User: The binder, an antibody Fv, covers a surface of a bacterial fasciclin domain-containing protein where helices, strands and loops meet. What is that surface like?

Target sequence: MTDIIDTTIQAGSLNTLVTAIETASLVNILKGTGPFTLFAPTDDAFGKLPKGVVNELLKDISKLKKILAYHVLTGKVMAAAITKMKTIKTVESSKIKINVPTDTKNIKVNDSIVTTFDVAADNGVIHIIDTVLTPASILL

Starting Fv: VH: QVQLQESGPGLVKPSQTLSLTCSFSGFSLSTFDVAVGWIRQPSGKGLEWLAHILLDDLKFYNPSLKSRLTISKDTSKNQVSLKITSVTAADTAVYFCAHFDIRKRAFDYWGQGTLVTVSS VL: DIQMTQSTSSLSASVGDRVTITCRASQSIDGDLNWYQQKPGKAVKLLIYYASKLQSGVPSRFSGSGSGTDYTLTISSLQQEDFATYFCQQDDDYPETFGQGTKLEIK

Co-folded model of the target and the binder:
Amino acid sequence: MTDIIDTTIQAGSLNTLVTAIETASLVNILKGTGPFTLFAPTDDAFGKLPKGVVNELLKDISKLKKILAYHVLTGKVMAAAITKMKTIKTVESSKIKINVPTDTKNIKVNDSIVTTFDVAADNGVIHIIDTVLTPASILL
Amino acid sequence: QVQLQESGPGLVKPSQTLSLTCSFSGFSLSTFDVAVGWIRQPSGKGLEWLAHILLDDLKFYNPSLKSRLTISKDTSKNQVSLKITSVTAADTAVYFCAHFDIRKRAFDYWGQGTLVTVSS
Amino acid sequence: DIQMTQSTSSLSASVGDRVTITCRASQSIDGDLNWYQQKPGKAVKLLIYYASKLQSGVPSRFSGSGSGTDYTLTISSLQQEDFATYFCQQDDDYPETFGQGTKLEIK
Repeated sequence: MTDIIDTTIQAGSLNTLVTAIETASLVNILKGTGPFTLFAPTDDAFGKLPKGVVNELLKDISKLKKILAYHVLTGKVMAAAITKMKTIKTVESSKIKINVPTDTKNIKVNDSIVTTFDVAADNGVIHIIDTVLTPASILL
Repeated sequence: QVQLQESGPGLVKPSQTLSLTCSFSGFSLSTFDVAVGWIRQPSGKGLEWLAHILLDDLKFYNPSLKSRLTISKDTSKNQVSLKITSVTAADTAVYFCAHFDIRKRAFDYWGQGTLVTVSS
Repeated sequence: DIQMTQSTSSLSASVGDRVTITCRASQSIDGDLNWYQQKPGKAVKLLIYYASKLQSGVPSRFSGSGSGTDYTLTISSLQQEDFATYFCQQDDDYPETFGQGTKLEIK
């Protein structure tokens, strides 16, 4: 009944991400048929960025779109599939590295810990992460 | 039905800027599903990826061409342009634009190509 | 950059032959391998994506296989219209790269 955008809003802790998606004009795309996978940084994850960086991103739409596209996969990629992969290609086209530590609990996508896997939406799946992902071409 | 067609100047002098246009129909760049790319082929040689664009303004360039390339989409038309600055004879090639299907990760529809010759 | 090598630059064959074209990547590409056909004066055509998946409208005599670094395109019974140049291309890592091509010629 609820798409990725509605599910992200309902989480309550992803408000900066929602603002970023709206500012980049990606709402209607992410409400589309999909399926999509969204790596969703929390408000705390955005809070780890240097002071003023989020405000600068919201003014640079091209950079913002590139960062957001780096958080999106085409397809519904569930935790079970992610843990068998070494890398995943994003809509932005560059790879995310998967690290599954032998002690296990803190599966990482790049340097970001996935805090909640497999949050279901009608047009895909959300994985909540603790750090904003950046492609190698962008320095934050 | 996906269609793409290249147009370009045919002949360009060294040191000038080469400008190419790809007119397309049957798809939109305002999705996560599709990109438009530029690929070139010098005579008797292989194919070289140059650039691609998606989401109307998300741009990617072959690093070997440094910052000589500019790709853009016209905001009011189904057209993508590619500019190559400071051309030399090495830029003489057939230039193709192509539809990239992001789910297949493949260039599944191509234009016929347009020959550009760099000569004084 | 991932280098794609097609060790055979040209092959001669007759109509009805089974033809195999090979492609090697400089590192594992996890099946992110496409095959294209190029004929003079025509648009380039996608044949195979993800190493083995047949593009819509491509005849079933074309097939692809391989994994890791080694990939093949097979034409099970060569037709007159199949004389062309064939390119492999990887999409595993940026930038996307192509093999040098294998020209399939009439014997």

Reply: It has a hydrophobic patch, including Leu26, Ile29, Leu30, Phe36, Val72 and Val91, along with the positively charged Lys65, Lys66, Lys89 and Lys95. The structures and binding outcomes here are all predictions, with no affinity measurements behind them.

HC and LC mark the binder's heavy and light chains, each numbered sequentially. Every mutant is compared with the baseline, the best design so far.

User: What does HC F32K do?

Reply: Predicted affinity falls. HC Phe32, in CDR-H1, rests against target Ile29, Leu30, Phe36, Val72 and Val91. The lysine mutant has no reliable pose, but a charge is probably a poor match for such nonpolar neighbours.

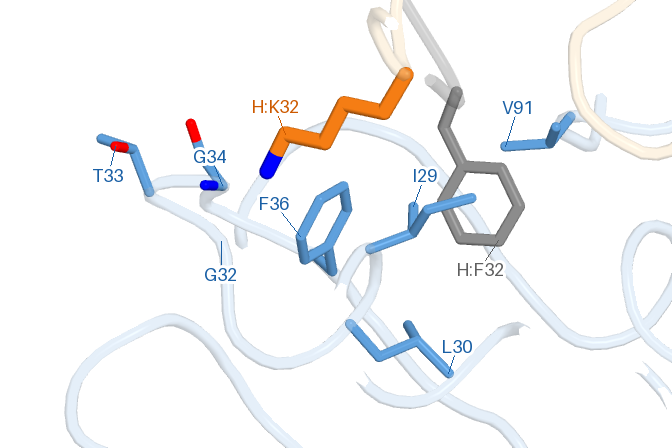
HC F32K overlaid on the baseline pose near target Ile29, Leu30, Phe36 and Val91, with the old side chain gray, the new one orange and target residues blue. In every panel, a dashed line is a polar contact in that particular model; the text goes by what most predictions agree on, which may be fewer bonds.

User: And HC F32Y?

Reply: It ranks worse. Tyrosine keeps the ring and adds a hydroxyl, which may be costly to bury in the hydrophobic patch. Its placement is too uncertain to confirm that.

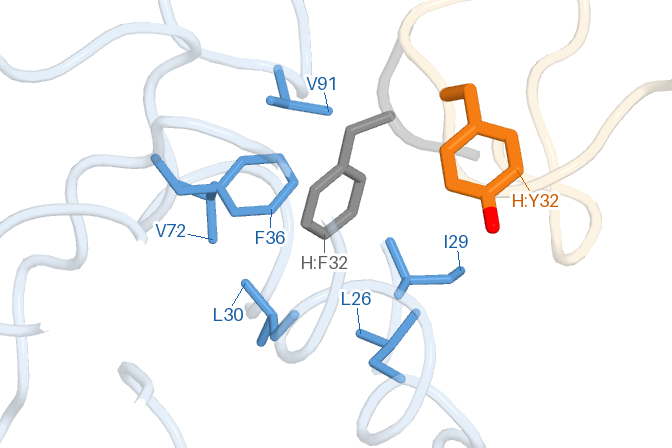
HC F32Y overlaid on the baseline pose, with target Leu26, Ile29, Phe36 and Val72.

User: What about HC F32W?

Reply: The predicted effect is negative. No dependable pose emerges, though the larger indole may not fit the space that phenylalanine occupies.

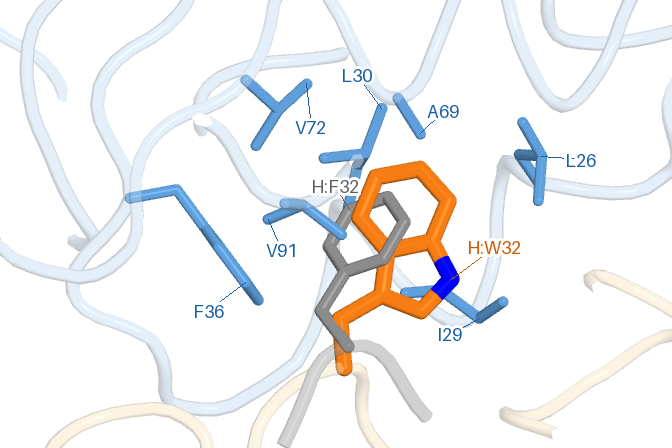
HC F32W among target Leu26, Phe36, Ala69, Val72 and Val91.

User: And HC F32G?

Reply: This is also a predicted loss, with the binding geometry unresolved. Removing the side chain presumably gives up its hydrophobic packing and loosens the loop. Together these mutants suggest that both size and nonpolar character matter, and HC Phe32 stays.

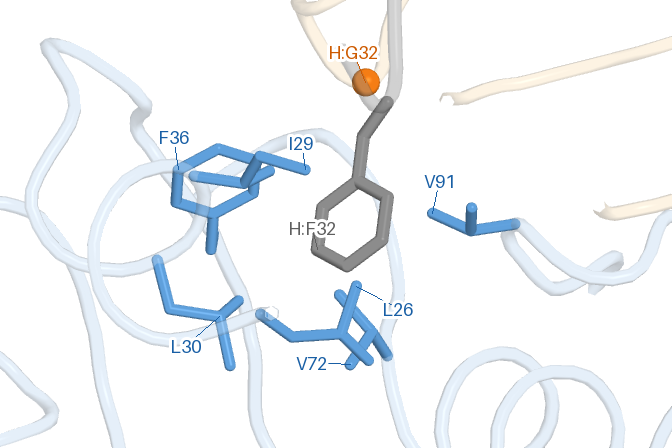
HC F32G beside target Ile29, Leu30, Phe36, Val72 and Val91.

User: How does HC F60E fare?

Reply: Predicted affinity rises sharply. In CDR-H2, HC Phe60 lies against target Lys66 and Glu92, whereas glutamate forms a salt bridge with Lys66. It also sits near the negative Glu92, but the new ion pair apparently outweighs any repulsion. This mutant becomes the baseline.

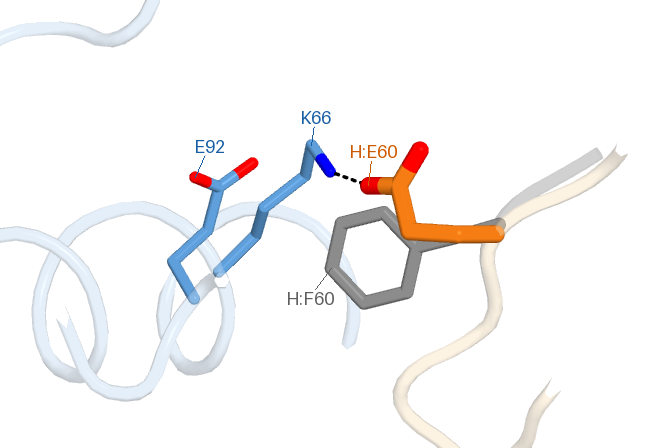
HC F60E with target Lys66 and Glu92.

User: What happens with HC L55W?

Reply: It ranks far worse. HC Leu55, in CDR-H2, touches target Leu26 and makes a backbone hydrogen bond with target Lys65. The mutant cannot be placed with confidence; tryptophan may be too bulky where the chains approach so closely. Leucine stays.

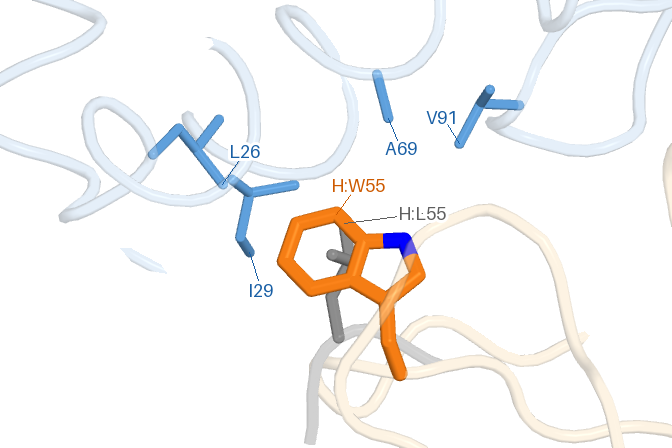
HC L55W near target Leu26, Ile29, Ala69 and Val91.

User: And LC Y94S?

Reply: Predicted affinity is essentially unchanged. Neither tyrosine nor serine at this CDR-L3 position holds a consistent contact with the target in this comparison, which may explain the tolerance. The baseline keeps tyrosine.

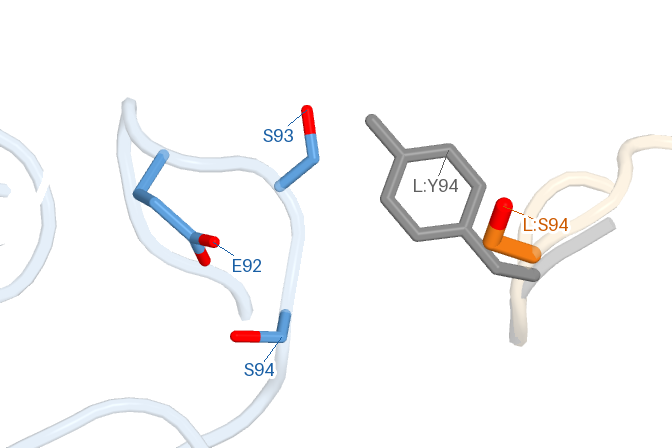
LC Y94S near target Glu92, Ser93 and Ser94.

User: What does HC D57Q do?

Reply: The modelled interface deteriorates greatly. HC Asp57, in CDR-H2, forms a salt bridge with target Lys65. Glutamine instead lies against target Ser62 and Lys65 and hydrogen-bonds to the Ser62 backbone. Nearby, HC Leu55 gains contact with target Ile29 but loses its backbone hydrogen bond to Lys65. The new neutral contacts seem a poor exchange for the charge pair.

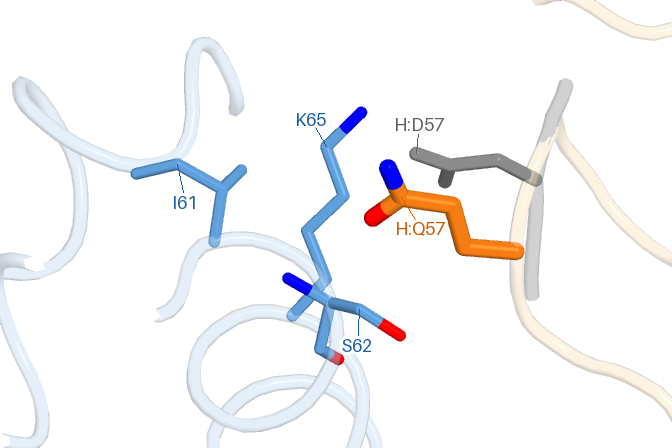
HC D57Q with target Ile61, Ser62 and Lys65.

User: And HC D57Y?

Reply: That brings a large predicted loss. There is no trustworthy pose to inspect, but a bulky, neutral ring cannot reproduce the salt bridge to target Lys65.

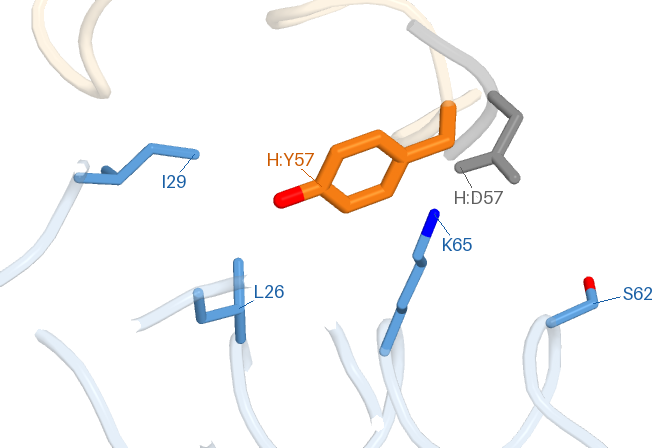
HC D57Y near target Leu26, Ile29, Ser62 and Lys65.

User: What about HC D57N?

Reply: Predicted affinity falls steeply, and the pose is again uncertain. Asparagine is nearly the size of aspartate but uncharged, which points to the missing charge as the likely problem. HC Asp57 remains.

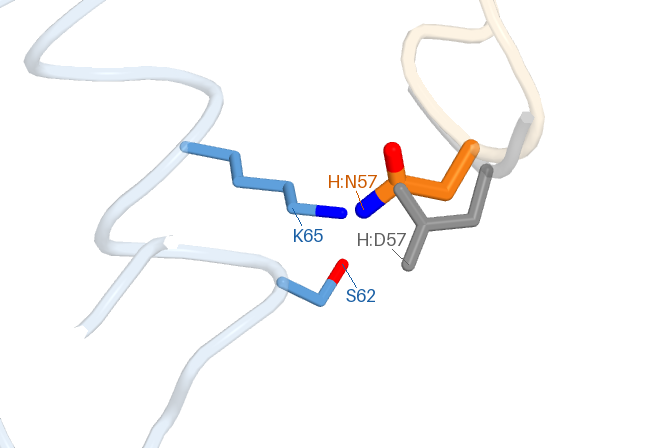
HC D57N beside target Ser62 and Lys65.

User: How does HC S30F compare?

Reply: It ranks far better. HC Ser30, in CDR-H1, only grazes target Ile29, while phenylalanine settles against target Ser25, Leu26, Ile29 and Lys65. The ring probably buries more of the hydrophobic patch and its rim. The baseline now carries HC S30F/F60E.

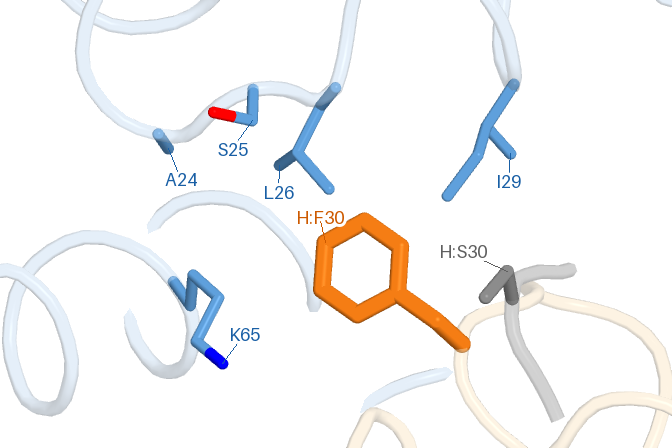
HC S30F with target Ser25, Leu26, Ile29 and Lys65.

User: What about HC F30S/LC D93R together?

Reply: The predicted effect is negative. Restoring serine reduces the ring's packing to a glancing touch on target Ile29. In CDR-L3, LC Asp93 scarcely reaches target Lys89 and Lys95, and arginine puts a positive charge near Lys95. HC Asp57 also loses a hydrogen bond to target Ser62, and HC Leu58 its contact with target Lys65. This mutant alone cannot separate the two substitutions, and neither is kept.

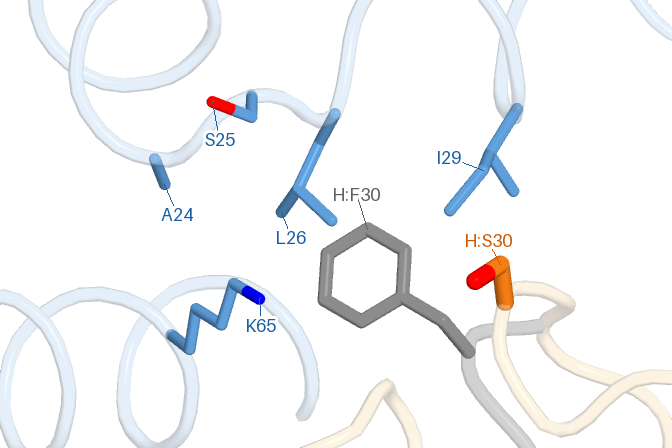
HC F30S near target Ser25, Leu26, Ile29 and Lys65.

User: And HC R103H?

Reply: The predicted loss is large. In the baseline, HC Arg103 of CDR-H3 hydrogen-bonds to the backbone of target Pro35 and leans on target Thr74. Histidine keeps only the Thr74 contact, probably because it is too short to reach that backbone. Arginine stays.

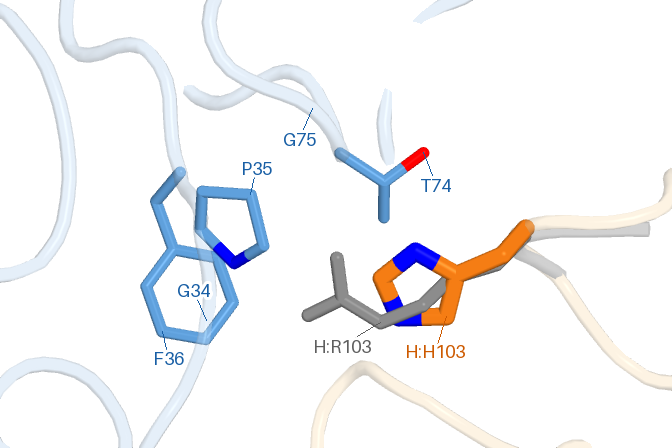
HC R103H with target Gly34, Pro35 and Thr74.

User: What does HC H52Y do?

Reply: It ranks worse. Both residues at this CDR-H2 position hydrogen-bond to target Ser93, so that contact does not explain the difference. However, HC Leu54 loses its packing with target Val91, and HC Leu58 with target Lys65, suggesting that the larger ring shifts the loop. Histidine is retained.

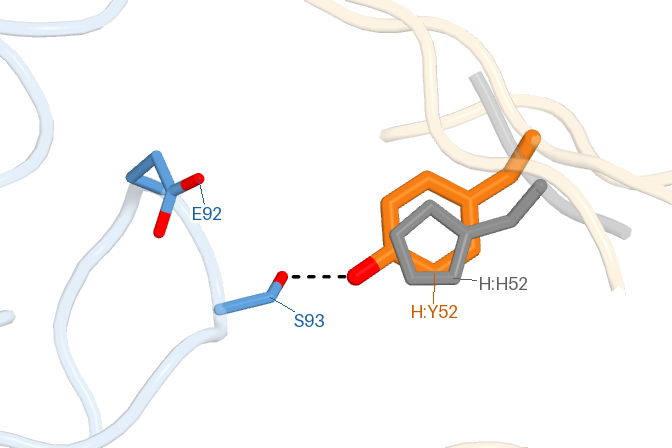
HC H52Y beside target Glu92 and Ser93.

User: How about HC D57H?

Reply: Predicted affinity falls sharply. Aspartate here hydrogen-bonds to target Ser62 and pairs with target Lys65, while histidine merely rests against Lys65. HC Phe30 loses contact with target Ser25 and Ile29, and HC Leu55 trades its backbone hydrogen bond to Lys65 for packing against Ile29. As with the other replacements here, the negative charge is gone, and it may also help seat the neighbouring residues. The baseline stands.

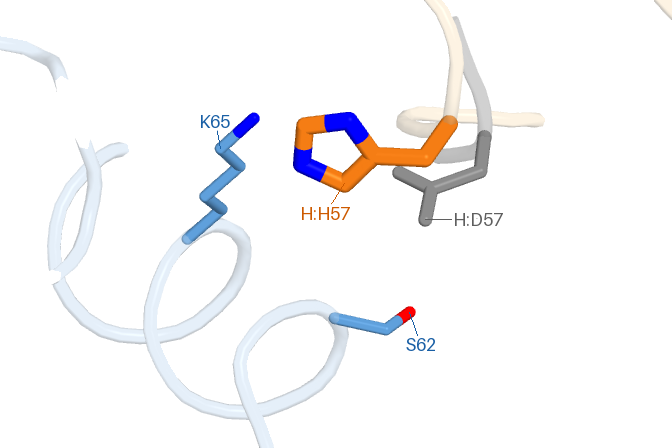
HC D57H with target Ser62 and Lys65.

User: And LC D93R alone?

Reply: It ranks about level with the baseline and is not adopted. Aspartate's marginal contacts give way to a positive charge near target Lys95, at no evident cost. The predicted loss for HC F30S/LC D93R therefore most likely comes from removing HC Phe30.

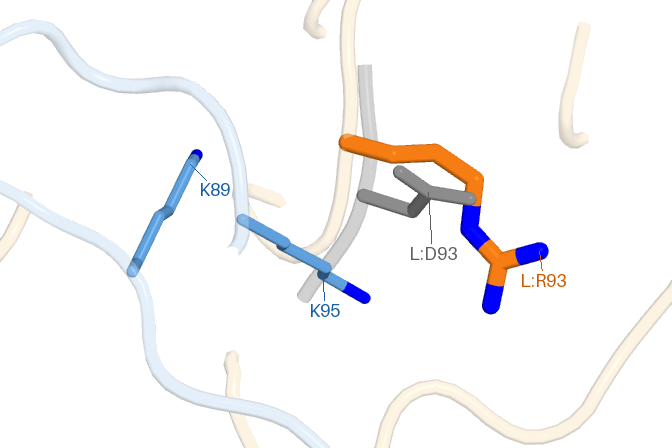
LC D93R near target Lys89 and Lys95.

User: What happens with HC I102L/LC D92Q?

Reply: The modelled interface improves. In CDR-H3, HC Ile102 only brushes target Thr74, whereas leucine makes a backbone hydrogen bond with it and packs against target Val91. In CDR-L3, LC Gln92 keeps aspartate's backbone hydrogen bond to target Lys95 but gives up the salt bridge. Leucine's different branching may seat CDR-H3 more closely, but neither substitution is tested alone, so the credit belongs to the pair. Both are carried forward.

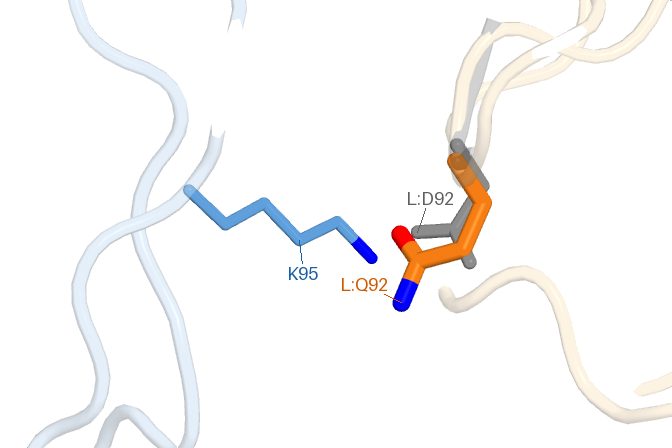
LC D92Q beside target Lys95.

User: Which design is best overall?

Reply: The one carrying HC S30F/F60E/I102L and LC D92Q. It ranks far better than the start, and its interface is predicted with confidence.

Final Fv: VH: QVQLQESGPGLVKPSQTLSLTCSFSGFSLFTFDVAVGWIRQPSGKGLEWLAHILLDDLKEYNPSLKSRLTISKDTSKNQVSLKITSVTAADTAVYFCAHFDLRKRAFDYWGQGTLVTVSS VL: DIQMTQSTSSLSASVGDRVTITCRASQSIDGDLNWYQQKPGKAVKLLIYYASKLQSGVPSRFSGSGSGTDYTLTISSLQQEDFATYFCQQDQDYPETFGQGTKLEIK

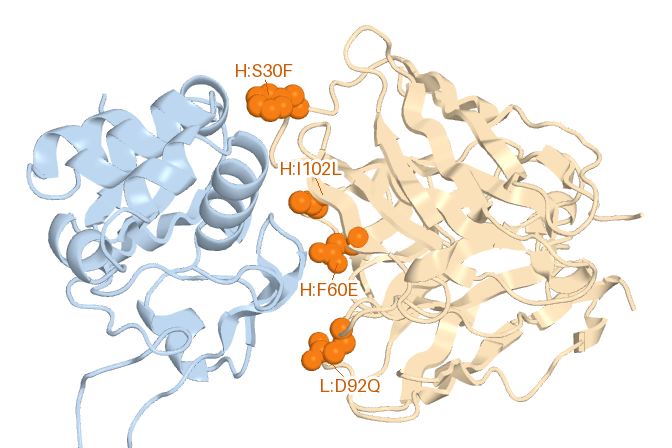
The final complex, with the target pale blue, the binder pale orange and the side chains that differ from the start as orange spheres.

User: What does this target want from a binder?

Reply: The predictions favor well-fitted nonpolar side chains on the hydrophobic patch: phenylalanine at HC 30 and 32, with leucine at HC 55. For target Lys65 and Lys66, they favor the acidic HC Asp57 and Glu60. They also prefer a long hydrogen-bond donor, HC Arg103, reaching the backbone of target Pro35, and histidine over tyrosine at HC 52, beside target Ser93.

In the final model, HC Leu54 and Leu102 cover target Val91, LC Asp91 pairs with target Lys89, and LC Gln92 and Asp93 engage target Lys95, though their separate contributions there are unknown. LC 93 and 94 each tolerate the substitution tried in earlier baselines.

The predictions argue against neutralizing HC Asp57, shortening HC Arg103, shrinking HC Phe30, putting tryptophan at HC 55, or making HC Phe32 more polar, larger or much smaller.